# Designing a minibinder for a Helobdella robusta RRM protein

Our target is an RRM domain-containing protein from Helobdella robusta.

Target sequence: EVDGRSIWVGNVDYGATLKGMNKHFEQCGLIKSTKILRDKYSGKPKGFAYIEFLDVVSIKLALKLNESLFCGRQIKVTAKRTNIHGLSTTDRKPRGRGIRSRG

Starting binder: SNPSPPDITFAEALDFLRRRSPRMRDTLDEIERAAAAGDRARARRLLRALYNRFGHKPMFRFVLRELIELASQ

Here is the predicted structure of the unmutated complex.
């Protein structure tokens, strides 16, 4: 719902830092935020990150960095999906009236 | 949902640089005019000149390279 300016970055080496991620992706434009996701229990990175840019055009540039080398690994870059986890379809409200039977 | 965005267009890449580099604006305007006139060779020459002059900065280098590719299609 919010992430027209964000990417998902996969195959991120455990040694990656916020500064390193920002340095790699700043060529795509100004970065608003970077989050390297970590396992809550072990503290180890999960191997992926989210980056939000200030400009939606930056997403298109960032996709060109798909499979680029970062920290010795070919990273995967995709546009971050919107918040559609399980797709909340409000058009499935209770149908108590029967009006729709007249299609 | 947000499907994968389409590839950056020539106009979008020009505007991206124009918003970030006042020193390039006159040349970017000339590039835009050359491309609109169908003079892709002139557009490429001017883009390469910008690349040589400003390509030491990663963001400018990256976007100018993309523009040169788009002007070569």
């Amino acid at each position: 719902e919010v992430d027209g300016r964000s990417i998902w970055v996969g195959n991120v080496d455990y040694g990656a830092t916020l500064k390193g991620m920002n340095k790699h992706f700043e060529q795509c434009g100004l970065i608003k935020s970077t989050k390297i996701l970590r396992d809550k229990y072990s503290g180890k990175p999960k191997g992926f990150a989210y980056i939000e840019f200030l400009d939606v055009v930056s997403i298109k540039l960032a996709l060109k960095l798909n499979e680029s080398l970062f920290c010795g690994r070919q990273i995967k870059v995709t546009a971050k999906r919107t918040n559609i986890h399980g797709l909340s379809t409000t058009d499935r409200k209770p149908r108590g009236r029967g009006i729709r039977s007249r299609g | 949902s947000n499907p994968s965005p389409p590839d950056i267009t020539f106009a979008e890449a020009l505007d991206f640089l124009r918003r970030r580099s006042p020193r390039m604006r006159d040349t970017l305007d000339e590039i835009e005019r050359a491309a609109a006139a169908g003079d892709r060779a002139r557009a490429r020459r001017l883009l390469r000149a910008l690349y040589n002059r400003f390509g030491h900065k990663p963001m400018f280098r990256f976007v100018l390279r993309e523009l040169i590719e788009l002007a070569s299609q």

Every structure and binding effect we discuss is inferred by computation rather than observed.

## Around target Q27 and D55

We begin with S1N+M59S. Binder S1 has no lasting contact with the target, while M59, in helix 4, rests against target Q27 and G29. Our model suggests that the pair does not affect recognition of the target, so we keep the starting design. The short serine only grazes target E26 and Q27, binder F62 picks up target C28, and binder R20 loses a salt bridge. These shifts may offset one another.

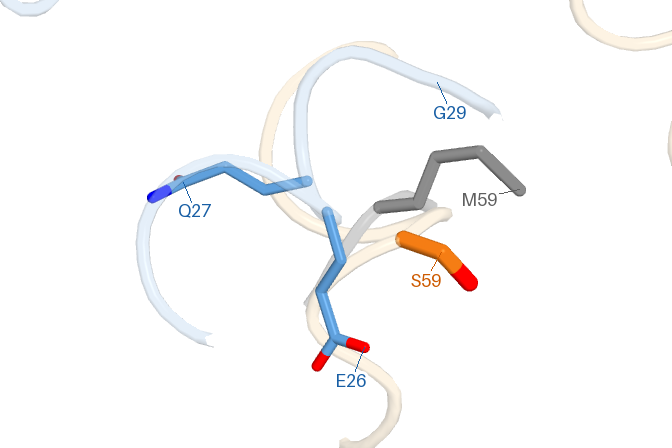
M59S near target E26, Q27 and G29, with the old side chain gray, the new one orange and target residues blue. Only one of the repeated predictions is pictured each time, with dashes for its possible hydrogen bonds; a bond that most other predictions lack is treated as absent in the text.

Next is R20H, in helix 1, where the arginine forms a salt bridge with target D55. After this change, the binder is predicted to gain affinity, and it becomes our working design. Histidine lies against D55 without the salt bridge. Binder R19 already pairs with that aspartate, so a compact ring may suit the spot better than a second long, positive side chain.

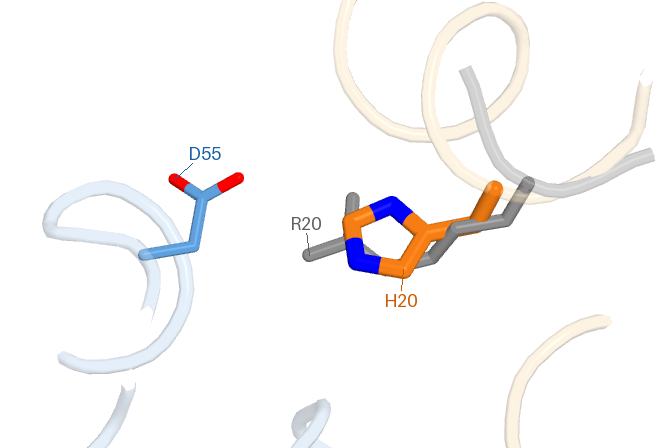
R20H beside target D55.

N2P alters a residue near the binder's N-terminus that stays clear of the target. Computed against the working design, the outcome is flat for binding, and we leave it aside. Proline makes no contact either, which probably explains the indifference.

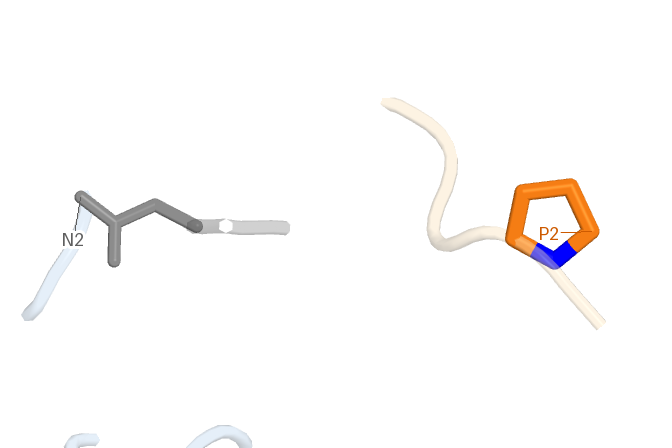
N2P, with the old binder laid onto the new pose and no target residue near enough to draw.

## The opening loop, helix 1 and their neighbours

Now consider P6I+I8K+F16Y. In the binder's opening loop, P6 brushes target K60, and I8 nestles against V57, K60 and L61. Binder F16, in helix 1, covers target D55, V57 and L61. With these changes in place, predicted binding falls sharply, and the model finds no reliable placement for the binder. Lysine on a largely hydrophobic patch, beside target K60, is a plausible cause, but we cannot separate the three changes.

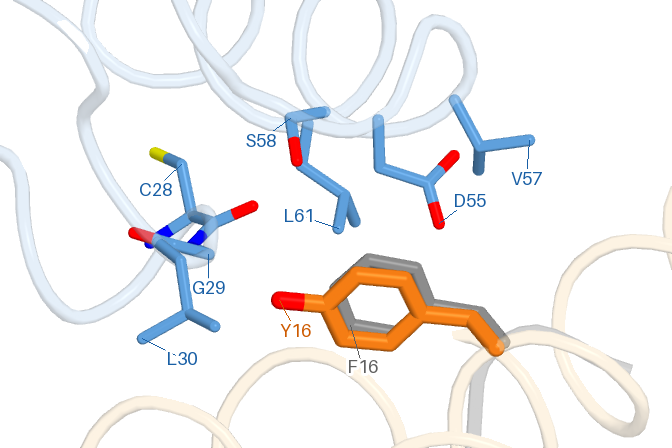
F16Y laid onto the earlier design's pose, near target D55, V57, S58 and L61.

R19F replaces the helix 1 arginine that forms a salt bridge with target D55. With it, the modelled complex seems far more loosely bound, and its arrangement becomes uncertain. Phenylalanine cannot pair with a carboxylate, so this single change suggests that the charge pair is an anchor.

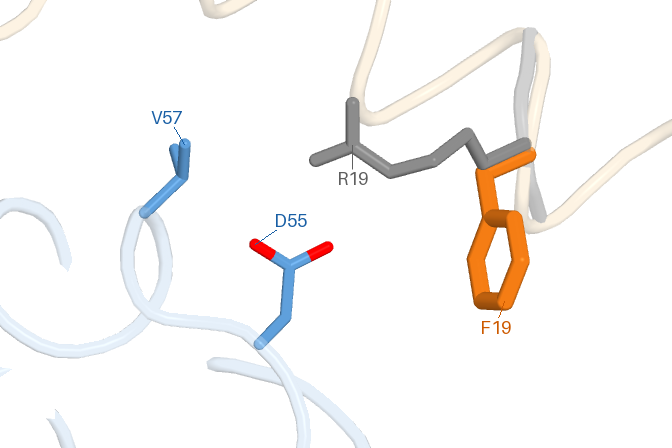
R19F laid onto the earlier design's pose, beside target D55 and V57.

In N2P+M59Q, we revisit the contact-free N2 and the methionine lying on target Q27 and G29. Under this pair, computed affinity moves downward. Glutamine only skims target E26, Q27 and G29, although binder H20 gains a hydrogen bond to D55 and binder P58 reaches E26. Since N2P alone is neutral, M59Q is the likelier cause, perhaps through looser packing in this setting.

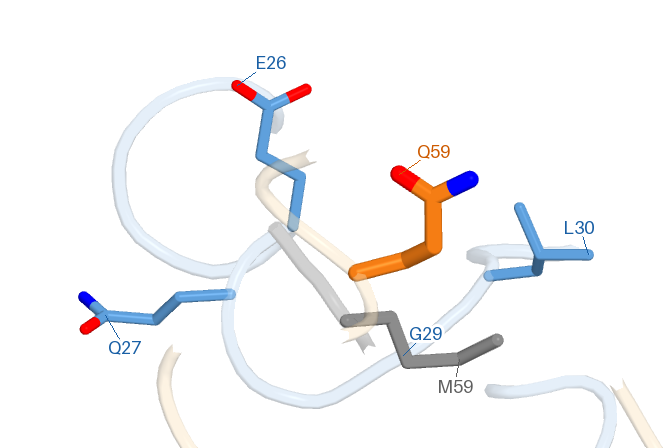
M59Q near target E26, Q27, G29 and L30.

E12D+F16A+E66A shortens three binder side chains. E12 and E66 lie against target K60 and K64 respectively, each forming a salt bridge, and F16 covers D55, V57 and L61. Our model suggests that the combination severely hinders recognition, leaving no dependable docked structure. Removing a ring and a charge while shortening another acid probably strips away too much, though we cannot apportion the loss.

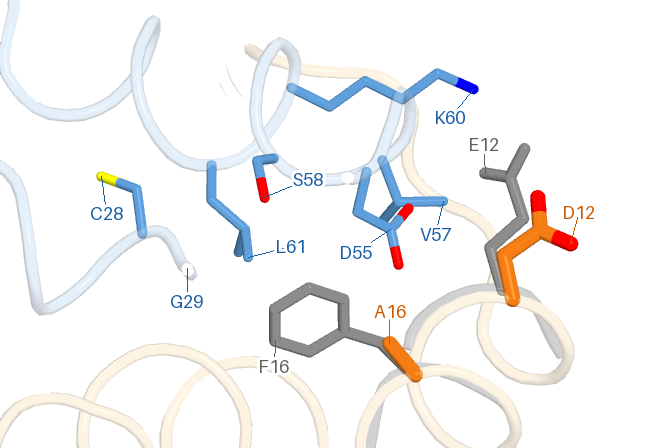
F16A+E12D laid onto the earlier design's pose, near target D55, V57, K60 and L61.

I8E changes only the loop isoleucine seated on target V57, K60 and L61. After it, the binder is expected to show a large loss in affinity, and the model cannot settle on a binding position. Glutamate might seem a natural partner for K60, but this spot apparently needs a nonpolar side chain against the valine and leucine.

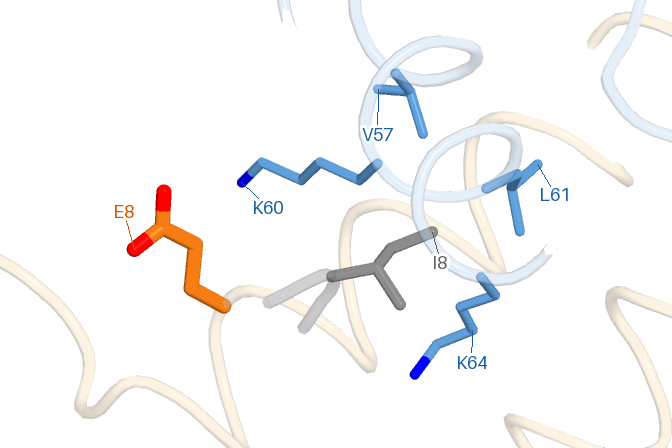
I8E laid onto the earlier design's pose, near target V57, K60, L61 and K64.

F16I+R19E alters the binder's ring over target D55, V57 and L61, together with its salt bridge to D55. The computed outcome is strongly negative for binding, with no trustworthy complex to inspect. Glutamate would face another negative charge, and isoleucine offers less surface than phenylalanine. Either could contribute.

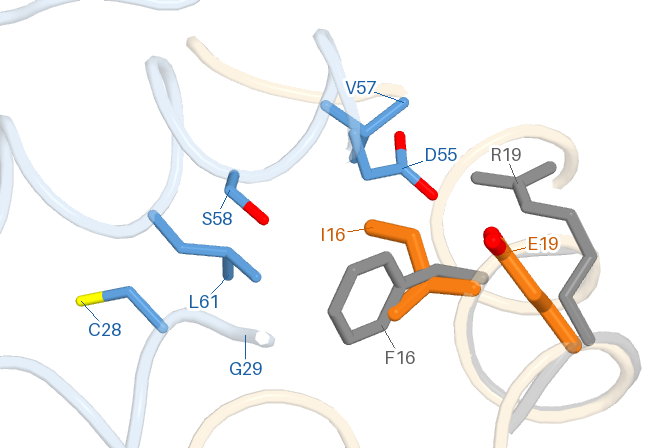
F16I+R19E laid onto the earlier design's pose, near target D55, V57, S58 and L61.

## Helix 4 and positions outside the interface

F62A removes a helix 4 ring that sits against target Q27 and L61. With alanine in place, predicted binding falls steeply, and the binder has no well-defined position. A methyl group probably leaves the space between those target residues unfilled.

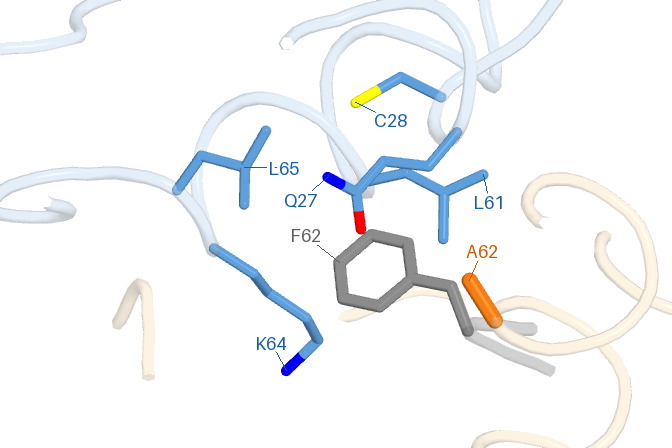
F62A near target Q27, C28, L61, K64 and L65.

M59Q+F62M changes that same ring, along with the methionine on target Q27 and G29. With both, the modelled complex seems more tightly bound, and we adopt them in the working design.

Binder M62 contacts target Q27, L61 and K64, while Q59 lies against G29 and L30. Two backbone-to-backbone hydrogen bonds appear, from binder 59 to target E26 and from binder 62 to target Q27. Binder H20 hydrogen-bonds to D55 and P58 meets E26, though binder F16 and V63 ease off L61. Because M59Q fared worse alongside F62, flexible methionine may be what lets the helix settle, but we never see F62M alone.

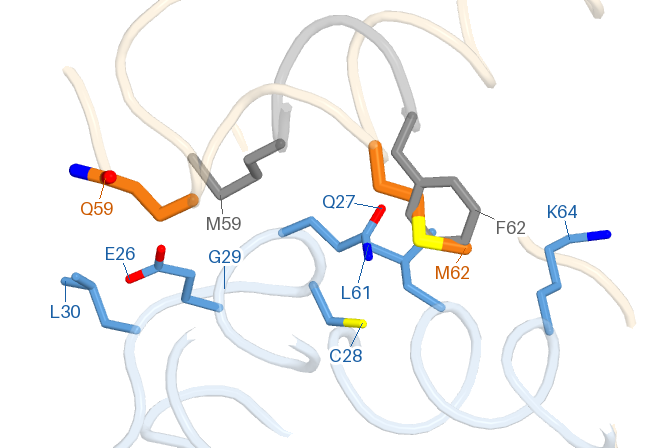
F62M+M59Q near target E26, Q27, G29, L30, L61 and K64.

F10L+G55A involves binder residues in helix 1 and a loop, neither in regular contact with the target. Under these changes, predicted affinity moves downward, so we drop them. The new residues also stay off the target, and binder D7 even gains a salt bridge to K64. The contacts do not explain this loss, which might arise within the binder's own fold.

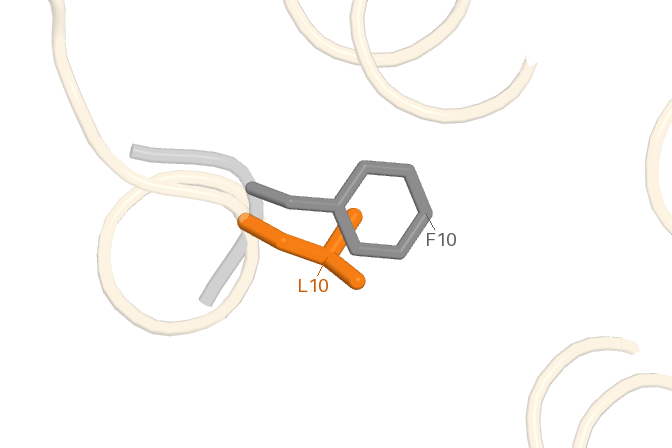
F10L, with no target residue near enough to draw.

We turn to R48E+V63A+E69R. Binder R48, in helix 3, and E69, in helix 4, make no sustained contact, and V63 just grazes target L61. Our model suggests that the trio enhances recognition, and all three join the working design.

E48 remains away from the target, A63 still grazes L61, and R69 sits near the similarly charged target K64, hardly an obvious advantage. The additions come elsewhere: binder D7 forms a salt bridge with K64, E12 leans on K60, and M62 reaches C28. The binder may be seating itself more snugly, but no single change can take the credit.

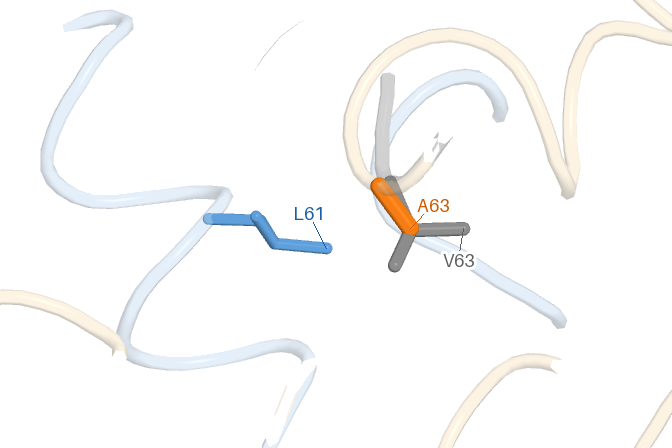
V63A beside target L61.

## Along the target helix from V57 to K64

I8Y+R19M+P58K replaces the binder's isoleucine on target V57, K60 and L61, its arginine paired with D55, and its proline against E26. After these changes, the binder is predicted to lose much of its affinity, and no convincing docking emerges. Methionine cannot keep the salt bridge, echoing R19F, and tyrosine may be too bulky at position 8. Their shares, and that of P58K, remain unknown.

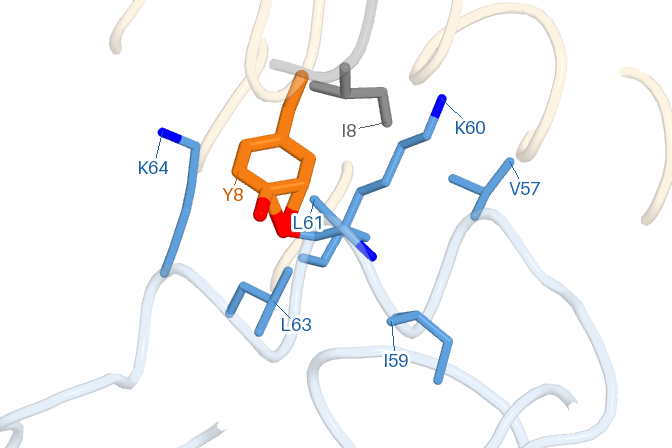
I8Y near target V57, K60, L61, L63 and K64.

P6E changes the loop proline that lightly touches target K60. The computed outcome is flat for binding, so the working design stands. Glutamate takes over the contact with target L63 from binder P5. Binder P5 and D7 gain backbone hydrogen bonds to K60, while D7 gives up its salt bridge to K64. The loop appears to trade one arrangement for a comparable one.

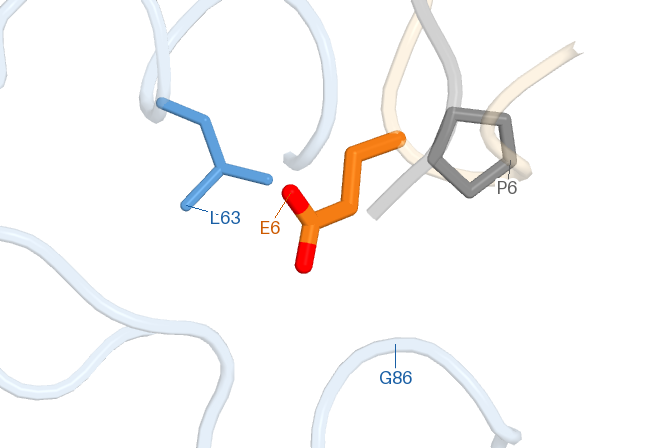
P6E near target L63 and G86, with the old binder laid onto the new pose.

In F16R+E66N, the binder's outgoing phenylalanine lies on target D55 and V57, and its glutamate touches L61 and forms a salt bridge with K64. With the pair in place, predicted binding falls heavily, and the binding geometry is unresolved. Arginine could in principle pair with D55, but would make a poor cover for V57, and asparagine removes a charge pair. Both may matter.

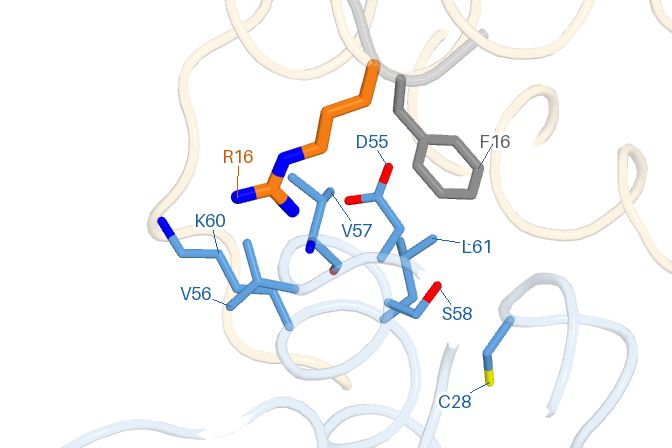
F16R laid onto the earlier design's pose, near target D55, V57, S58 and L61.

E66D shortens that same glutamate, which rests on target L61 and K64, by one carbon. With it, the modelled complex seems more loosely bound. Aspartate keeps the salt bridge to K64 but loses the packing against both residues. Binder H20 also loses its hydrogen bond to D55, despite new contacts from H20 to L30 and F16 to S58. We infer that length matters here as well as charge.

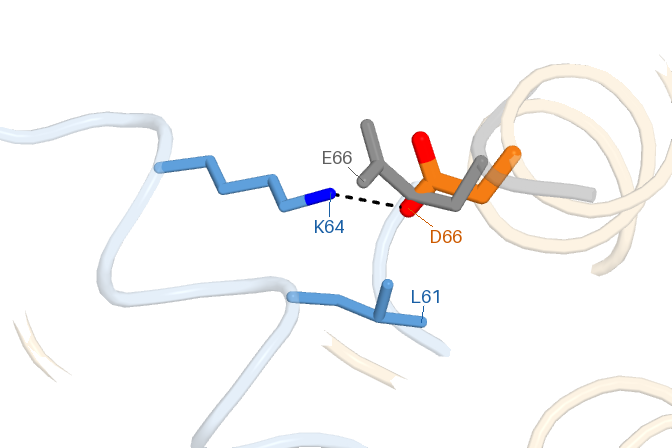
E66D beside target L61 and K64.

## Helix 4 across the target's E26 to L30 stretch

Q59N+M62Y+E66N changes three residues along helix 4. Binder Q59 lies on target G29 and L30, M62 contacts Q27, C28, L61, K64 and L65, and E66 touches L61 and pairs with K64. Under these changes, computed affinity moves far downward.

Tyrosine keeps all of methionine's contacts, including the backbone hydrogen bond to Q27, and N59 adds hydrogen bonds to the backbone of target E26 and G29. N66, however, still touches K64 but loses the salt bridge and L61. That fits the E66D result, although the other changes may contribute.

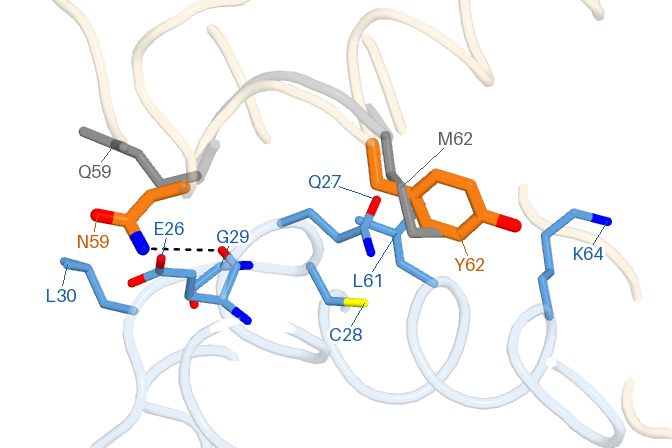
M62Y+Q59N near target E26, Q27, G29, L30, L61 and K64.

P58Y+Q59E+R69Q replaces the binder's proline against target E26, its glutamine on G29 and L30, and its arginine near K64. Our model suggests that this greatly hinders recognition, so we do not keep it. Y58 and E59 retain the same partners, Q69 makes no persistent contact, and binder M62 loses C28. Such modest shifts do not explain so large a drop. A new negative charge near target E26, or losing proline early in helix 4, might play a part.

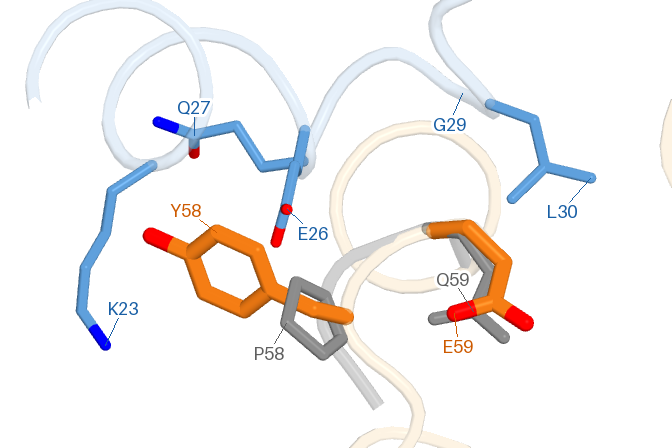
Q59E+P58Y near target K23, E26, Q27, G29 and L30.

## What this target wants

The best design carries R20H+R48E+M59Q+F62M+V63A+E69R. It is predicted to bind far better than the starting binder, with a confidently modelled interface.

Final binder: SNPSPPDITFAEALDFLRRHSPRMRDTLDEIERAAAAGDRARARRLLEALYNRFGHKPQFRMALRELIRLASQ

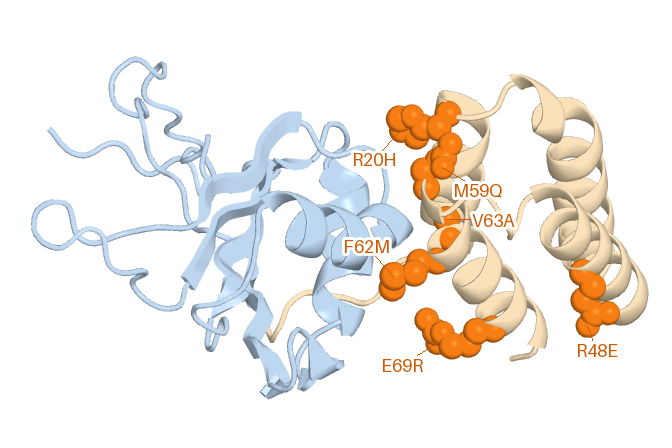
The whole final complex, with the target pale blue, the binder pale orange and side chains that differ from the start as orange spheres.

The predictions favor a nonpolar centre with well-placed charges around it. Binder position 8 suits isoleucine against target V57, K60 and L61. Position 62 needs a substantial hydrophobic side chain between target Q27 and L61, and methionine with glutamine at 59 is the best pairing tried. Phenylalanine at 16 covers target D55 and V57 and seems worth keeping, although it was only ever changed alongside other residues.

Around that centre, the predictions favor arginine at binder 19 and histidine at 20 for target D55, and glutamate at 66, long enough to touch L61 while pairing with K64. Binder E12 and D7 add salt bridges to target K60 and K64, though neither was tested alone. Binder positions 2 and 6 appear tolerant.

The predictions argue against charge at 8, losing the positive charge at 19, alanine at 62, and shortening or neutralizing 66. They also call for care with binder residues that never touch the target, since changing these can still lower predicted affinity.